# Nanobody variants against a Micrococcaceae DUF3263 domain-containing protein

The nanobody covers a largely helical surface of its target, a DUF3263 domain-containing protein from Micrococcaceae. This surface combines two glutamates, a patch of threonine, tyrosine and leucine side chains, and an adjoining loop. All structures and binding effects described here are computed, and would take experiments to confirm.

Target sequence: MNGSERGSMAGLSDIDQQMLEFEKRSWHYAGAKDRDISDTFGMTPTRYYQKLARLITTEQAYAYDPMLVERLLQSRSTMHRAEGMAS

Starting nanobody sequence: DVQLVESGGGLVQPGGSLRLSCAASGFTFSIYSMGWFRQAPGKEREFIGAISSSGGSTYYAVSEKGRFTISRDNSKNTLYLQMNSLRPEDTAVYYCAAVLGSISTDTESLYQYWGQGTLVTVSS

Folding the sequences together gives this model.
């Protein structure tokens, strides 16, 4: 939580906030987003999505932007079913 | 520390009723959707139903045919499952589970917190 001392977002790091703001953007295809992930955050898309999946389950992210988090949680549920993995 | 603790399980005769409770602590209950699952001996865990974080929307597995009712009391941090017209095949360990947000789901892997379960035995 290394961003909390800057006083704007309780319990979210600067990179966490940047990830949530990044998710407000739109891309025509997944390859475009993957490239932007690498350029923006310096991490692989796989690591980015793992980190995002954990982030959107936190109360801190929910408090930051409830509507965004609701949308991302809904998208994750749909994507999980579409991937065909048994729950 | 997050805890979900189920209670109200026990032995009941066929045709009987039970009300299960799930007491929540360690998280902001009112922003979580809640689900009930059960696991019968030798079977996979199955979804029973879910309720939205506000309690305004409920969703039930088709197999329940209206015998079960889910409710919640956010002022008491408690989730309930009312089970009526119980049958031997309802014998199982019943679990409550929580998922952040107002949208409930039947997808087990999305639930973040789980209780330890309470045993319900339906037998004559």
């Amino acid at each position: 939580m290394n961003g909390s001392e800057r006083g704007s977002m309780a319990g979210l790091s600067d990179i966490d906030q940047q990830m949530l703001e990044f998710e407000k953007r739109s891309w025509h295809y997944a390859g475009a987003k993957d490239r932007d992930i690498s350029d923006t955050f310096g991490m692989t898309p796989t690591r980015y999505y793992q980190k995002l999946a954990r982030l959107i389950t936190t109360e801190q992210a929910y408090a930051y932007d409830p509507m965004l988090v609701e949308r991302l949680l809904q998208s994750r549920s749909t994507m999980h079913r579409a991937e065909g993995m048994a729950s | 520390d997050v805890q979900l603790v189920e209670s109200g399980g026990g032995l009941v005769q066929p045709g009987g009723s039970l009300r299960l409770s799930c007491a929540a602590s360690g998280f902001t209950f009112s922003i979580y959707s809640m689900g009930w699952f059960r696991q019968a001996p030798g079977k996979e865990r199955e979804f029973i139903g879910a309720i939205s974080s506000s309690g305004g929307s409920t969703y039930y597995a088709v197999s329940e045919k209206g015998r079960f009712t889910i409710s919640r009391d956010n002022s008491k941090n408690t989730l309930y499952l009312q089970m009526n017209s119980l049958r031997p095949e309802d014998t199982a360990v019943y679990y409550c589970a929580a998922v952040l947000g107002s949208i409930s789901t039947d997808t087990e892997s999305l639930y973040q917190y789980w209780g330890q379960g309470t045993l319900v035995t339906v037998s004559s």

Residues are numbered sequentially along each chain, without an antibody numbering scheme. In the starting model, the binder's CDR1 loop meets target Glu59 and Tyr62, while CDR3 reaches from target Thr57 across Glu70 and Leu73 to His80 and Arg81. Each variant is compared with the parent sequence, meaning the best design up to that point.

## CDR1 and CDR3 on the helical face

L100T, compared with the parent sequence, is predicted to reduce affinity sharply. In CDR3, Leu100 rests against target Thr57, Thr58, Tyr62 and Leu73. Threonine is shorter and more polar, so it probably covers this patch poorly, and the variant yields no reliable binding pose. Leu100 stays.

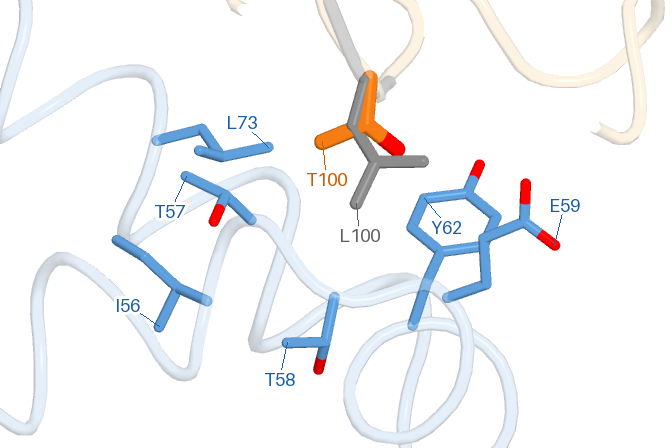
L100T is shown near target Thr57, Thr58, Tyr62 and Leu73, with the old side chain gray, the new one orange and target residues blue. Each close-up shows one of several predicted models, with close polar atoms joined by dashes; the text counts only contacts that most of the models share.

With I31L, predicted binding suffers. The binder's Ile31, in CDR1, lies against target Glu59 and Tyr62, whereas the leucine variant cannot be placed with confidence. The two residues match in size and differ in branching, which suggests that shape matters here as well as hydrophobicity. Isoleucine is retained.

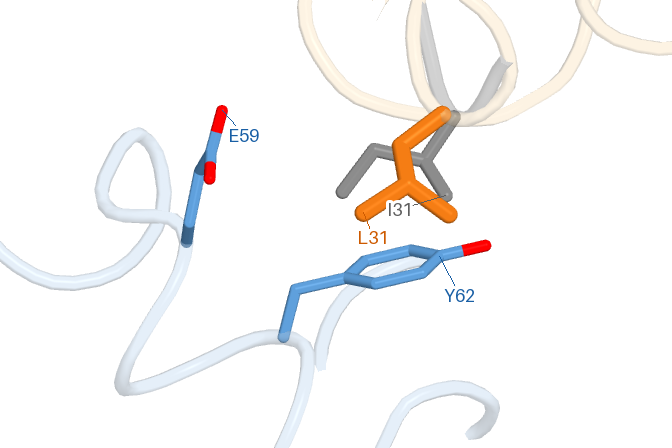
I31L is overlaid on the parent pose beside target Glu59 and Tyr62.

After I103A, the binder is expected to hold the target more tightly than the parent sequence does. Ile103 in CDR3 leans on target Gln74, while alanine only grazes target Glu70. These contacts do not explain the gain, although a smaller side chain may let the loop settle more easily. I103A is carried forward.

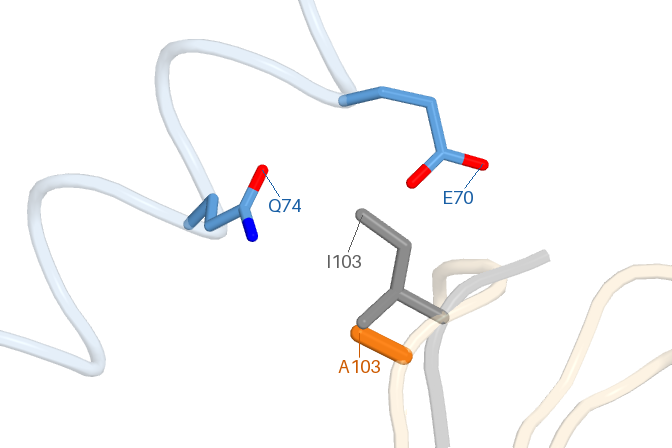
I103A is shown with target Glu70 and Gln74.

Swapping in S102W is predicted to leave the nanobody a much weaker binder. Ser102 in CDR3 forms hydrogen bonds to target Glu70 through both its backbone and its hydroxyl. Tryptophan gives no dependable pose, plausibly because its bulky ring cannot reproduce that close pairing. Serine remains.

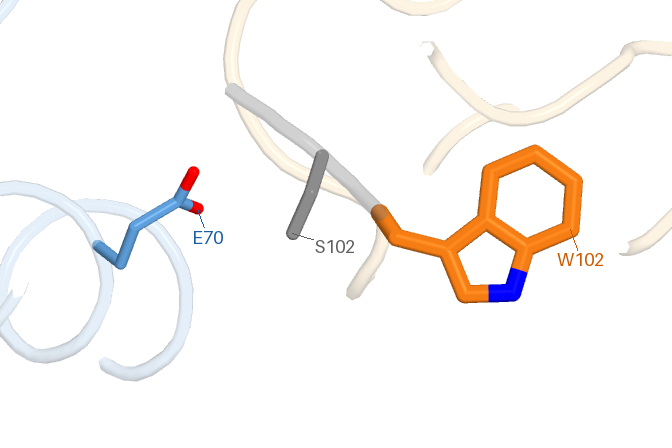
S102W is overlaid on the parent pose beside target Glu70.

When Y32T is made, modelled recognition of the target deteriorates severely. Tyr32 in CDR1 both presses against target Glu59 and forms a hydrogen bond to it. Threonine also carries a hydroxyl but probably lacks the reach for either role, and no well-defined complex emerges. The replacement is dropped.

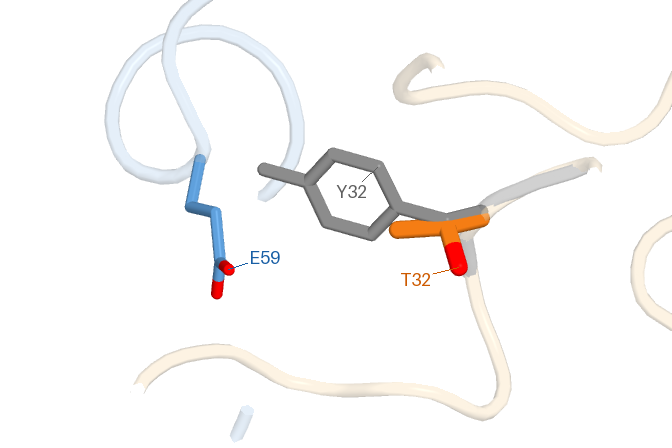
Y32T is overlaid on the parent pose beside target Glu59.

As a variant of the parent sequence, Y59Q+L100W is a far weaker predicted binder. The binder's Tyr59, in CDR2, has no consistent target contact at this stage, whereas Leu100 occupies the patch around target Tyr62 and Leu73. The variant has no reliable pose. Crowding by tryptophan is a reasonable explanation, but the two effects cannot be separated, and neither replacement is kept.

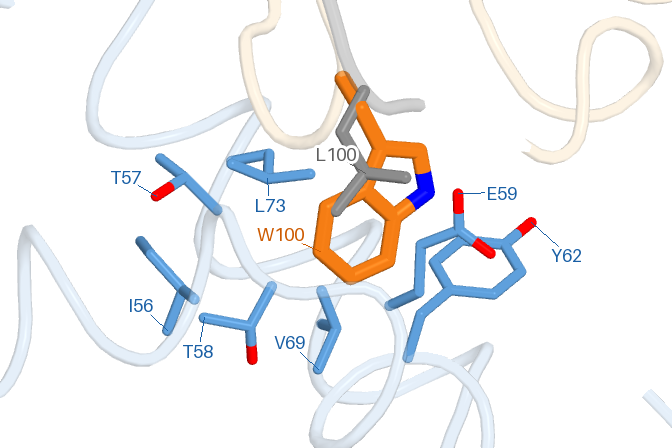
L100W is shown among target Thr57, Thr58, Tyr62, Val69 and Leu73.

L100Y, relative to the parent sequence, is predicted to lower affinity greatly. Leucine's fit against target Thr57, Thr58, Tyr62 and Leu73 gives way to an uncertain placement. Since both the smaller threonine and the larger tyrosine fare badly, the patch appears to suit a medium-sized aliphatic side chain. Leucine is retained.

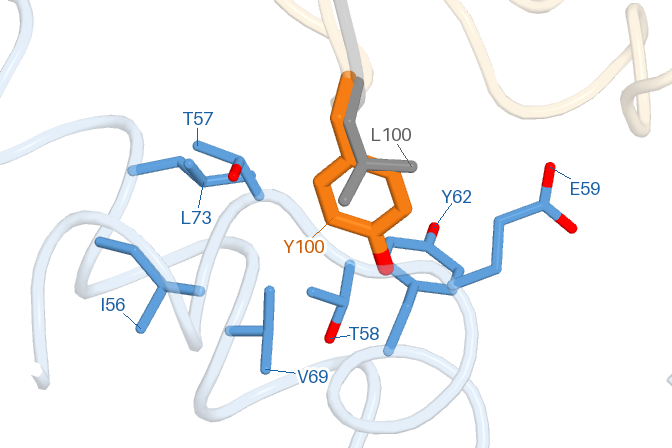
L100Y is shown among target Thr57, Thr58, Tyr62, Val69 and Leu73.

In the case of T28N, computed binding suffers heavily. Thr28 in CDR1 engages target Glu59 with backbone and side-chain hydrogen bonds. Asparagine can also donate a hydrogen bond, but its amide sits farther from the backbone and may not match this geometry. The variant cannot be positioned reliably and is set aside.

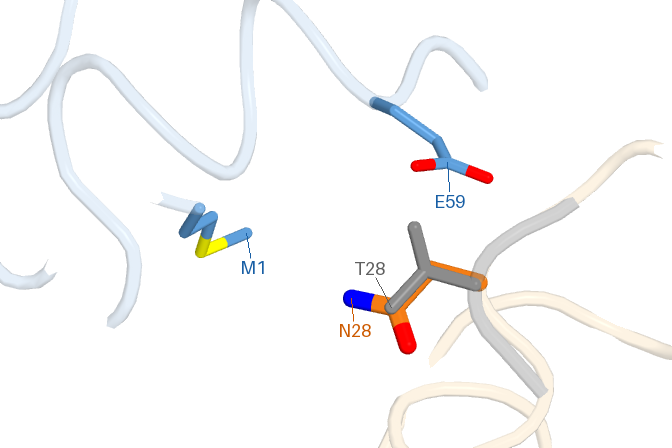
T28N is overlaid on the parent pose with target Met1 and Glu59.

## Along the CDR3 loop

After S102R+T107N, the modelled binder holds the target far more loosely than the parent sequence does. Arg102 keeps the backbone hydrogen bond to target Glu70 and exchanges the hydroxyl bond for packing and a salt bridge. Asn107 loses the faint contact that Thr107 has with target His80 in this parent, and the pose moves. A new salt bridge thus does not guarantee a better design, though the contacts do not show which replacement is responsible. Both are dropped.

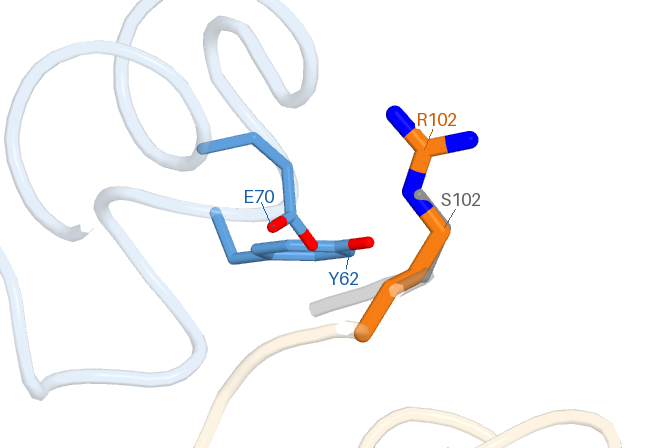
S102R is shown with target Tyr62 and Glu70.

Introducing S102N+Q112E is expected to make the nanobody a much weaker binder. In the parent, Ser102 pairs with target Glu70, and Gln112 rests on target Thr57 and forms a hydrogen bond to its backbone. The variant has no trustworthy pose. Asparagine may fit Glu70 less well, and glutamate lacks glutamine's hydrogen-bond donor, so either could contribute. The parent stands.

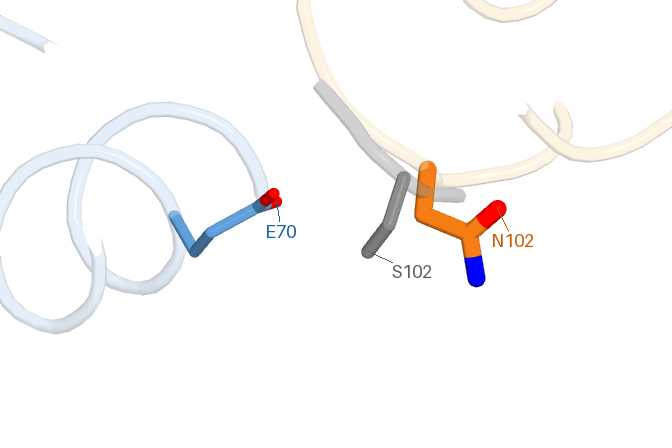
S102N is overlaid on the parent pose beside target Glu70.

Should G101Y be made, recognition of the target is predicted to deteriorate sharply. The binder's Gly101 lies between Leu100 and Ser102 and only brushes target Tyr62, Glu70 and Leu73. Light contact need not mean spare room: tyrosine yields no dependable pose, perhaps because it crowds the interface or restricts a backbone shape that glycine allows. Glycine stays.

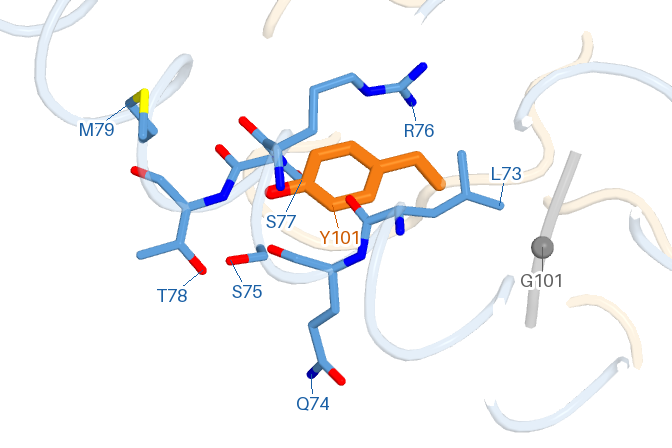
G101Y is shown with the target segment from Leu73 to Met79.

The variant L100V+D106E is computed to be a far weaker binder than the parent sequence, and its placement is uncertain. Valine is hydrophobic but shorter than leucine, and may not span the patch from target Thr57 to Leu73. The binder's Asp106 forms a salt bridge with target Arg81 in the starting design but has no persistent contact in this parent. Position 100 is the likelier cause, though it is not isolated here, and neither replacement is kept.

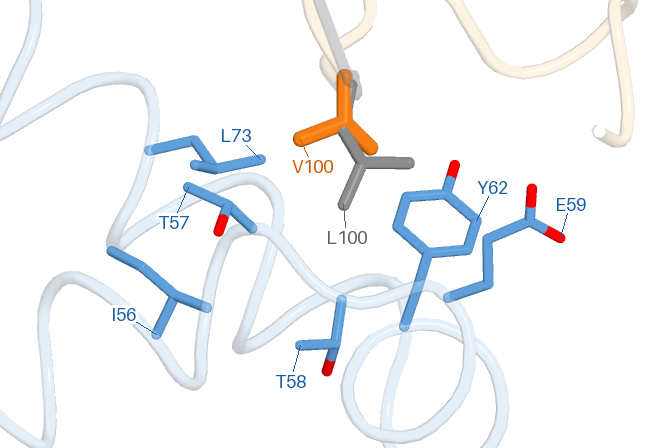
L100V is shown among target Thr57, Thr58, Tyr62 and Leu73.

Y32Q+L100H, compared with the parent sequence, is predicted to cut affinity severely. Glutamine removes the ring that Tyr32 lays against target Glu59, while histidine puts a polar ring where Leu100 meets target Tyr62 and Leu73. No well-defined complex results. Either change could account for the loss, and both are discarded.

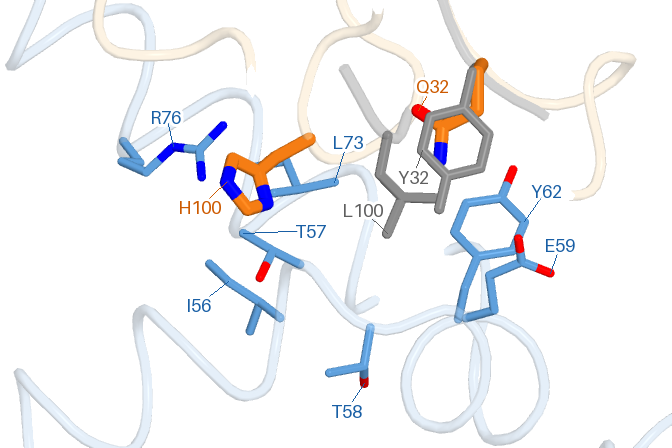
Y32Q+L100H is shown with target Thr57, Glu59, Tyr62, Leu73 and Arg76.

## The target loop and the rest of the interface

With S104M+T107Y, predicted binding improves. In the parent, Ser104 has no lasting contact and Thr107 only skims target His80. In the variant's shifted pose, Met104 forms a backbone-to-backbone hydrogen bond with His80, and Tyr107 lies against target Thr78. The binder's Ser57 gains a hydrogen bond to the backbone of target Glu83 and its Thr105 meets target Met79, while its Leu110 leaves target Ser77. Broader engagement of the target loop probably explains the gain, which cannot be assigned to either replacement alone. Both are carried forward.

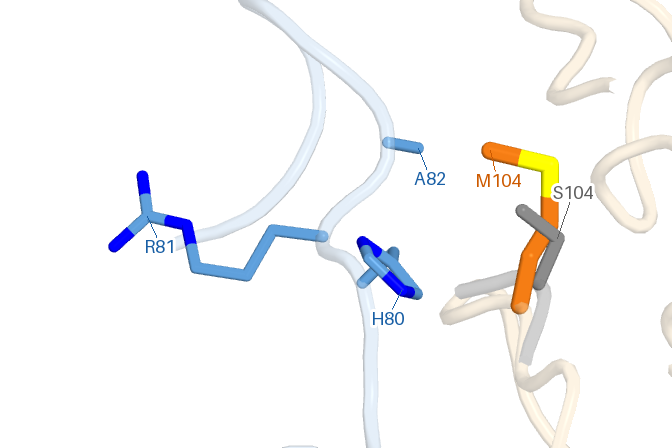
S104M is shown near target His80, Arg81 and Ala82, with the earlier binder overlaid on the variant's pose.

After Q112Y, the binder is expected to grip the target far more loosely than the new parent sequence does. Gln112 in CDR3 forms a hydrogen bond to the backbone of target Thr57, and tyrosine makes no stable contact in its place. This single replacement suggests that the length and amide group of glutamine suit that backbone site. Gln112 is retained.

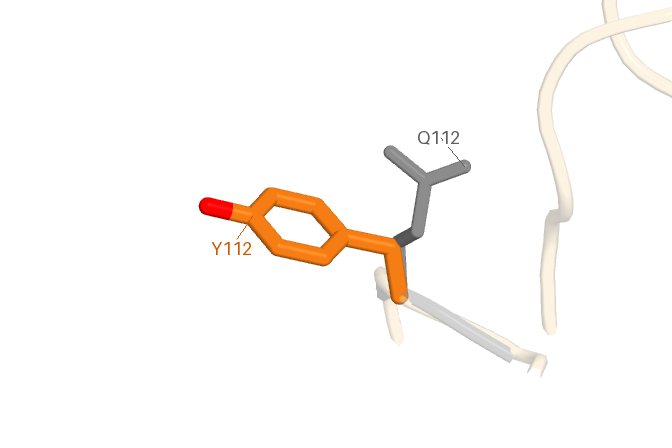
Q112Y is shown with no target residue close enough to be drawn.

Swapping in I31S leaves the nanobody a much weaker predicted binder. Serine is small and polar, and probably cannot supply the nonpolar surface that Ile31 presents to target Glu59 and Tyr62. The variant has no reliable pose and is dropped. Together with I31L, it points to a need for both bulk and a particular shape.

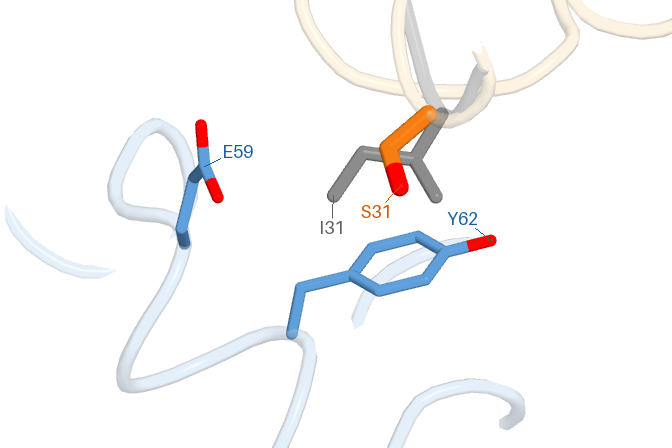
I31S is overlaid on the parent pose beside target Glu59 and Tyr62.

When S57R+M104L is made, modelled recognition deteriorates. Arg57 in CDR2 loses serine's hydrogen bond to the backbone of target Glu83, and Leu104 loses the backbone pairing with target His80. As the pose moves, the binder's Ala103 and Thr105 also part from target Met79, and Thr105 gives up a hydrogen bond to the backbone of target Thr78. Leucine has the same backbone groups as methionine, so the loss at His80 is probably indirect and could stem from either replacement. Neither is kept.

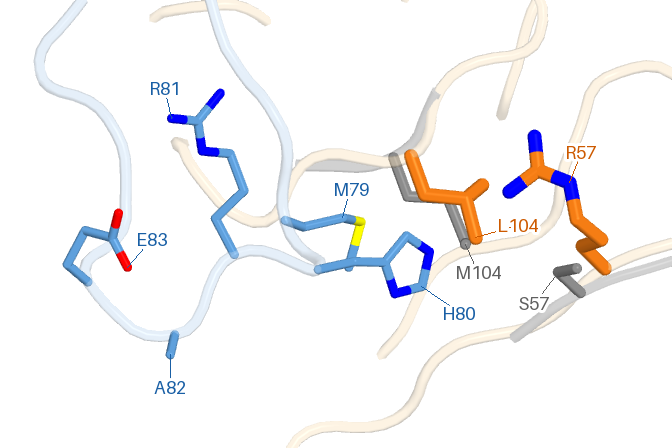
S57R+M104L is shown with the target segment from Met79 to Glu83.

As a variant of the parent sequence, Y59T is predicted to be about equally effective as a binder. In this parent, the binder's Tyr59 rests against target His80 and forms a hydrogen bond to it, whereas threonine makes no consistent contact. The pose shifts, and binder Ser57, Ala103 and Met104 lose their contacts with the target loop. However, Tyr107 now meets target His80 and Arg81, and Leu110 also reaches His80, which may offset those losses. The parent is retained.

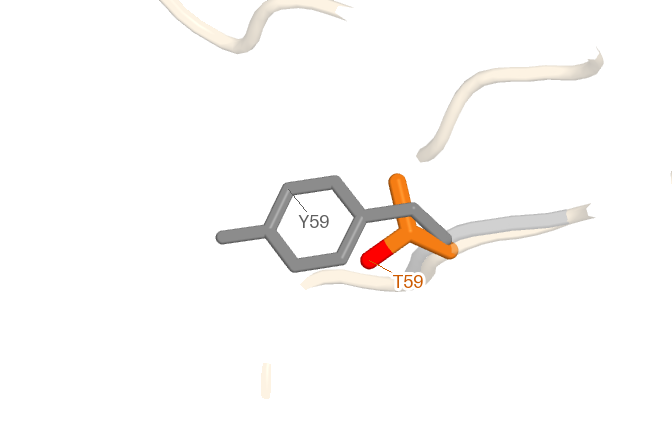
Y59T is shown with no target residue close enough to be drawn.

## The complete interface

The best design overall carries I103A+S104M+T107Y. It is predicted to bind far better than the starting nanobody, and its interface is modelled with moderate confidence.

Final nanobody sequence: DVQLVESGGGLVQPGGSLRLSCAASGFTFSIYSMGWFRQAPGKEREFIGAISSSGGSTYYAVSEKGRFTISRDNSKNTLYLQMNSLRPEDTAVYYCAAVLGSAMTDYESLYQYWGQGTLVTVSS

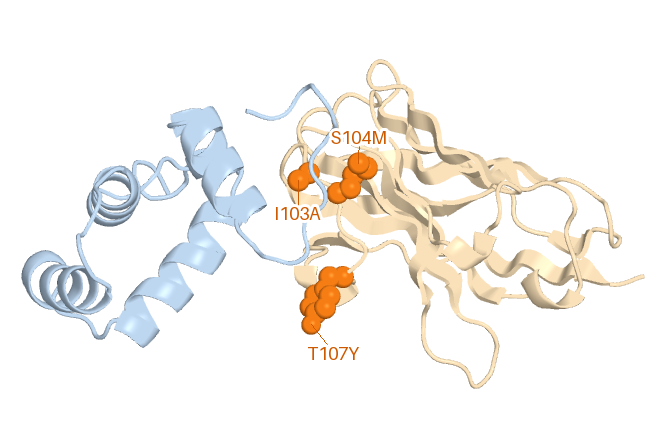
The final complex is shown with the target pale blue, the binder pale orange and the side chains of I103A+S104M+T107Y as orange spheres.

On the helical face, the predictions favor a closely matched set of side chains. Binder position 100 calls for a medium-sized aliphatic residue, leucine, against target Thr57, Thr58, Tyr62 and Leu73. Target Glu59 is best served by the short hydroxyl side chain of Thr28, the branched hydrocarbon of Ile31 and the ring and hydroxyl of Tyr32. In CDR3, the models also prefer glycine at 101, a small hydrogen-bonding serine at 102 for target Glu70, and the glutamine amide at 112 for the backbone of target Thr57.

Toward the target loop from Thr78 to Glu83, the predictions favor a small alanine at binder position 103 and the pairing of Met104 with Tyr107. Several hydrogen bonds here go to the target backbone, and more than one arrangement appears workable, since binder position 59 accepts threonine as well as tyrosine. The changes to avoid are aromatic bulk at positions 100 to 102 or 112, smaller polar residues at 31, 32 or 100, and even the seemingly mild exchanges I31L and T28N, which alter side-chain geometry next to target Glu59.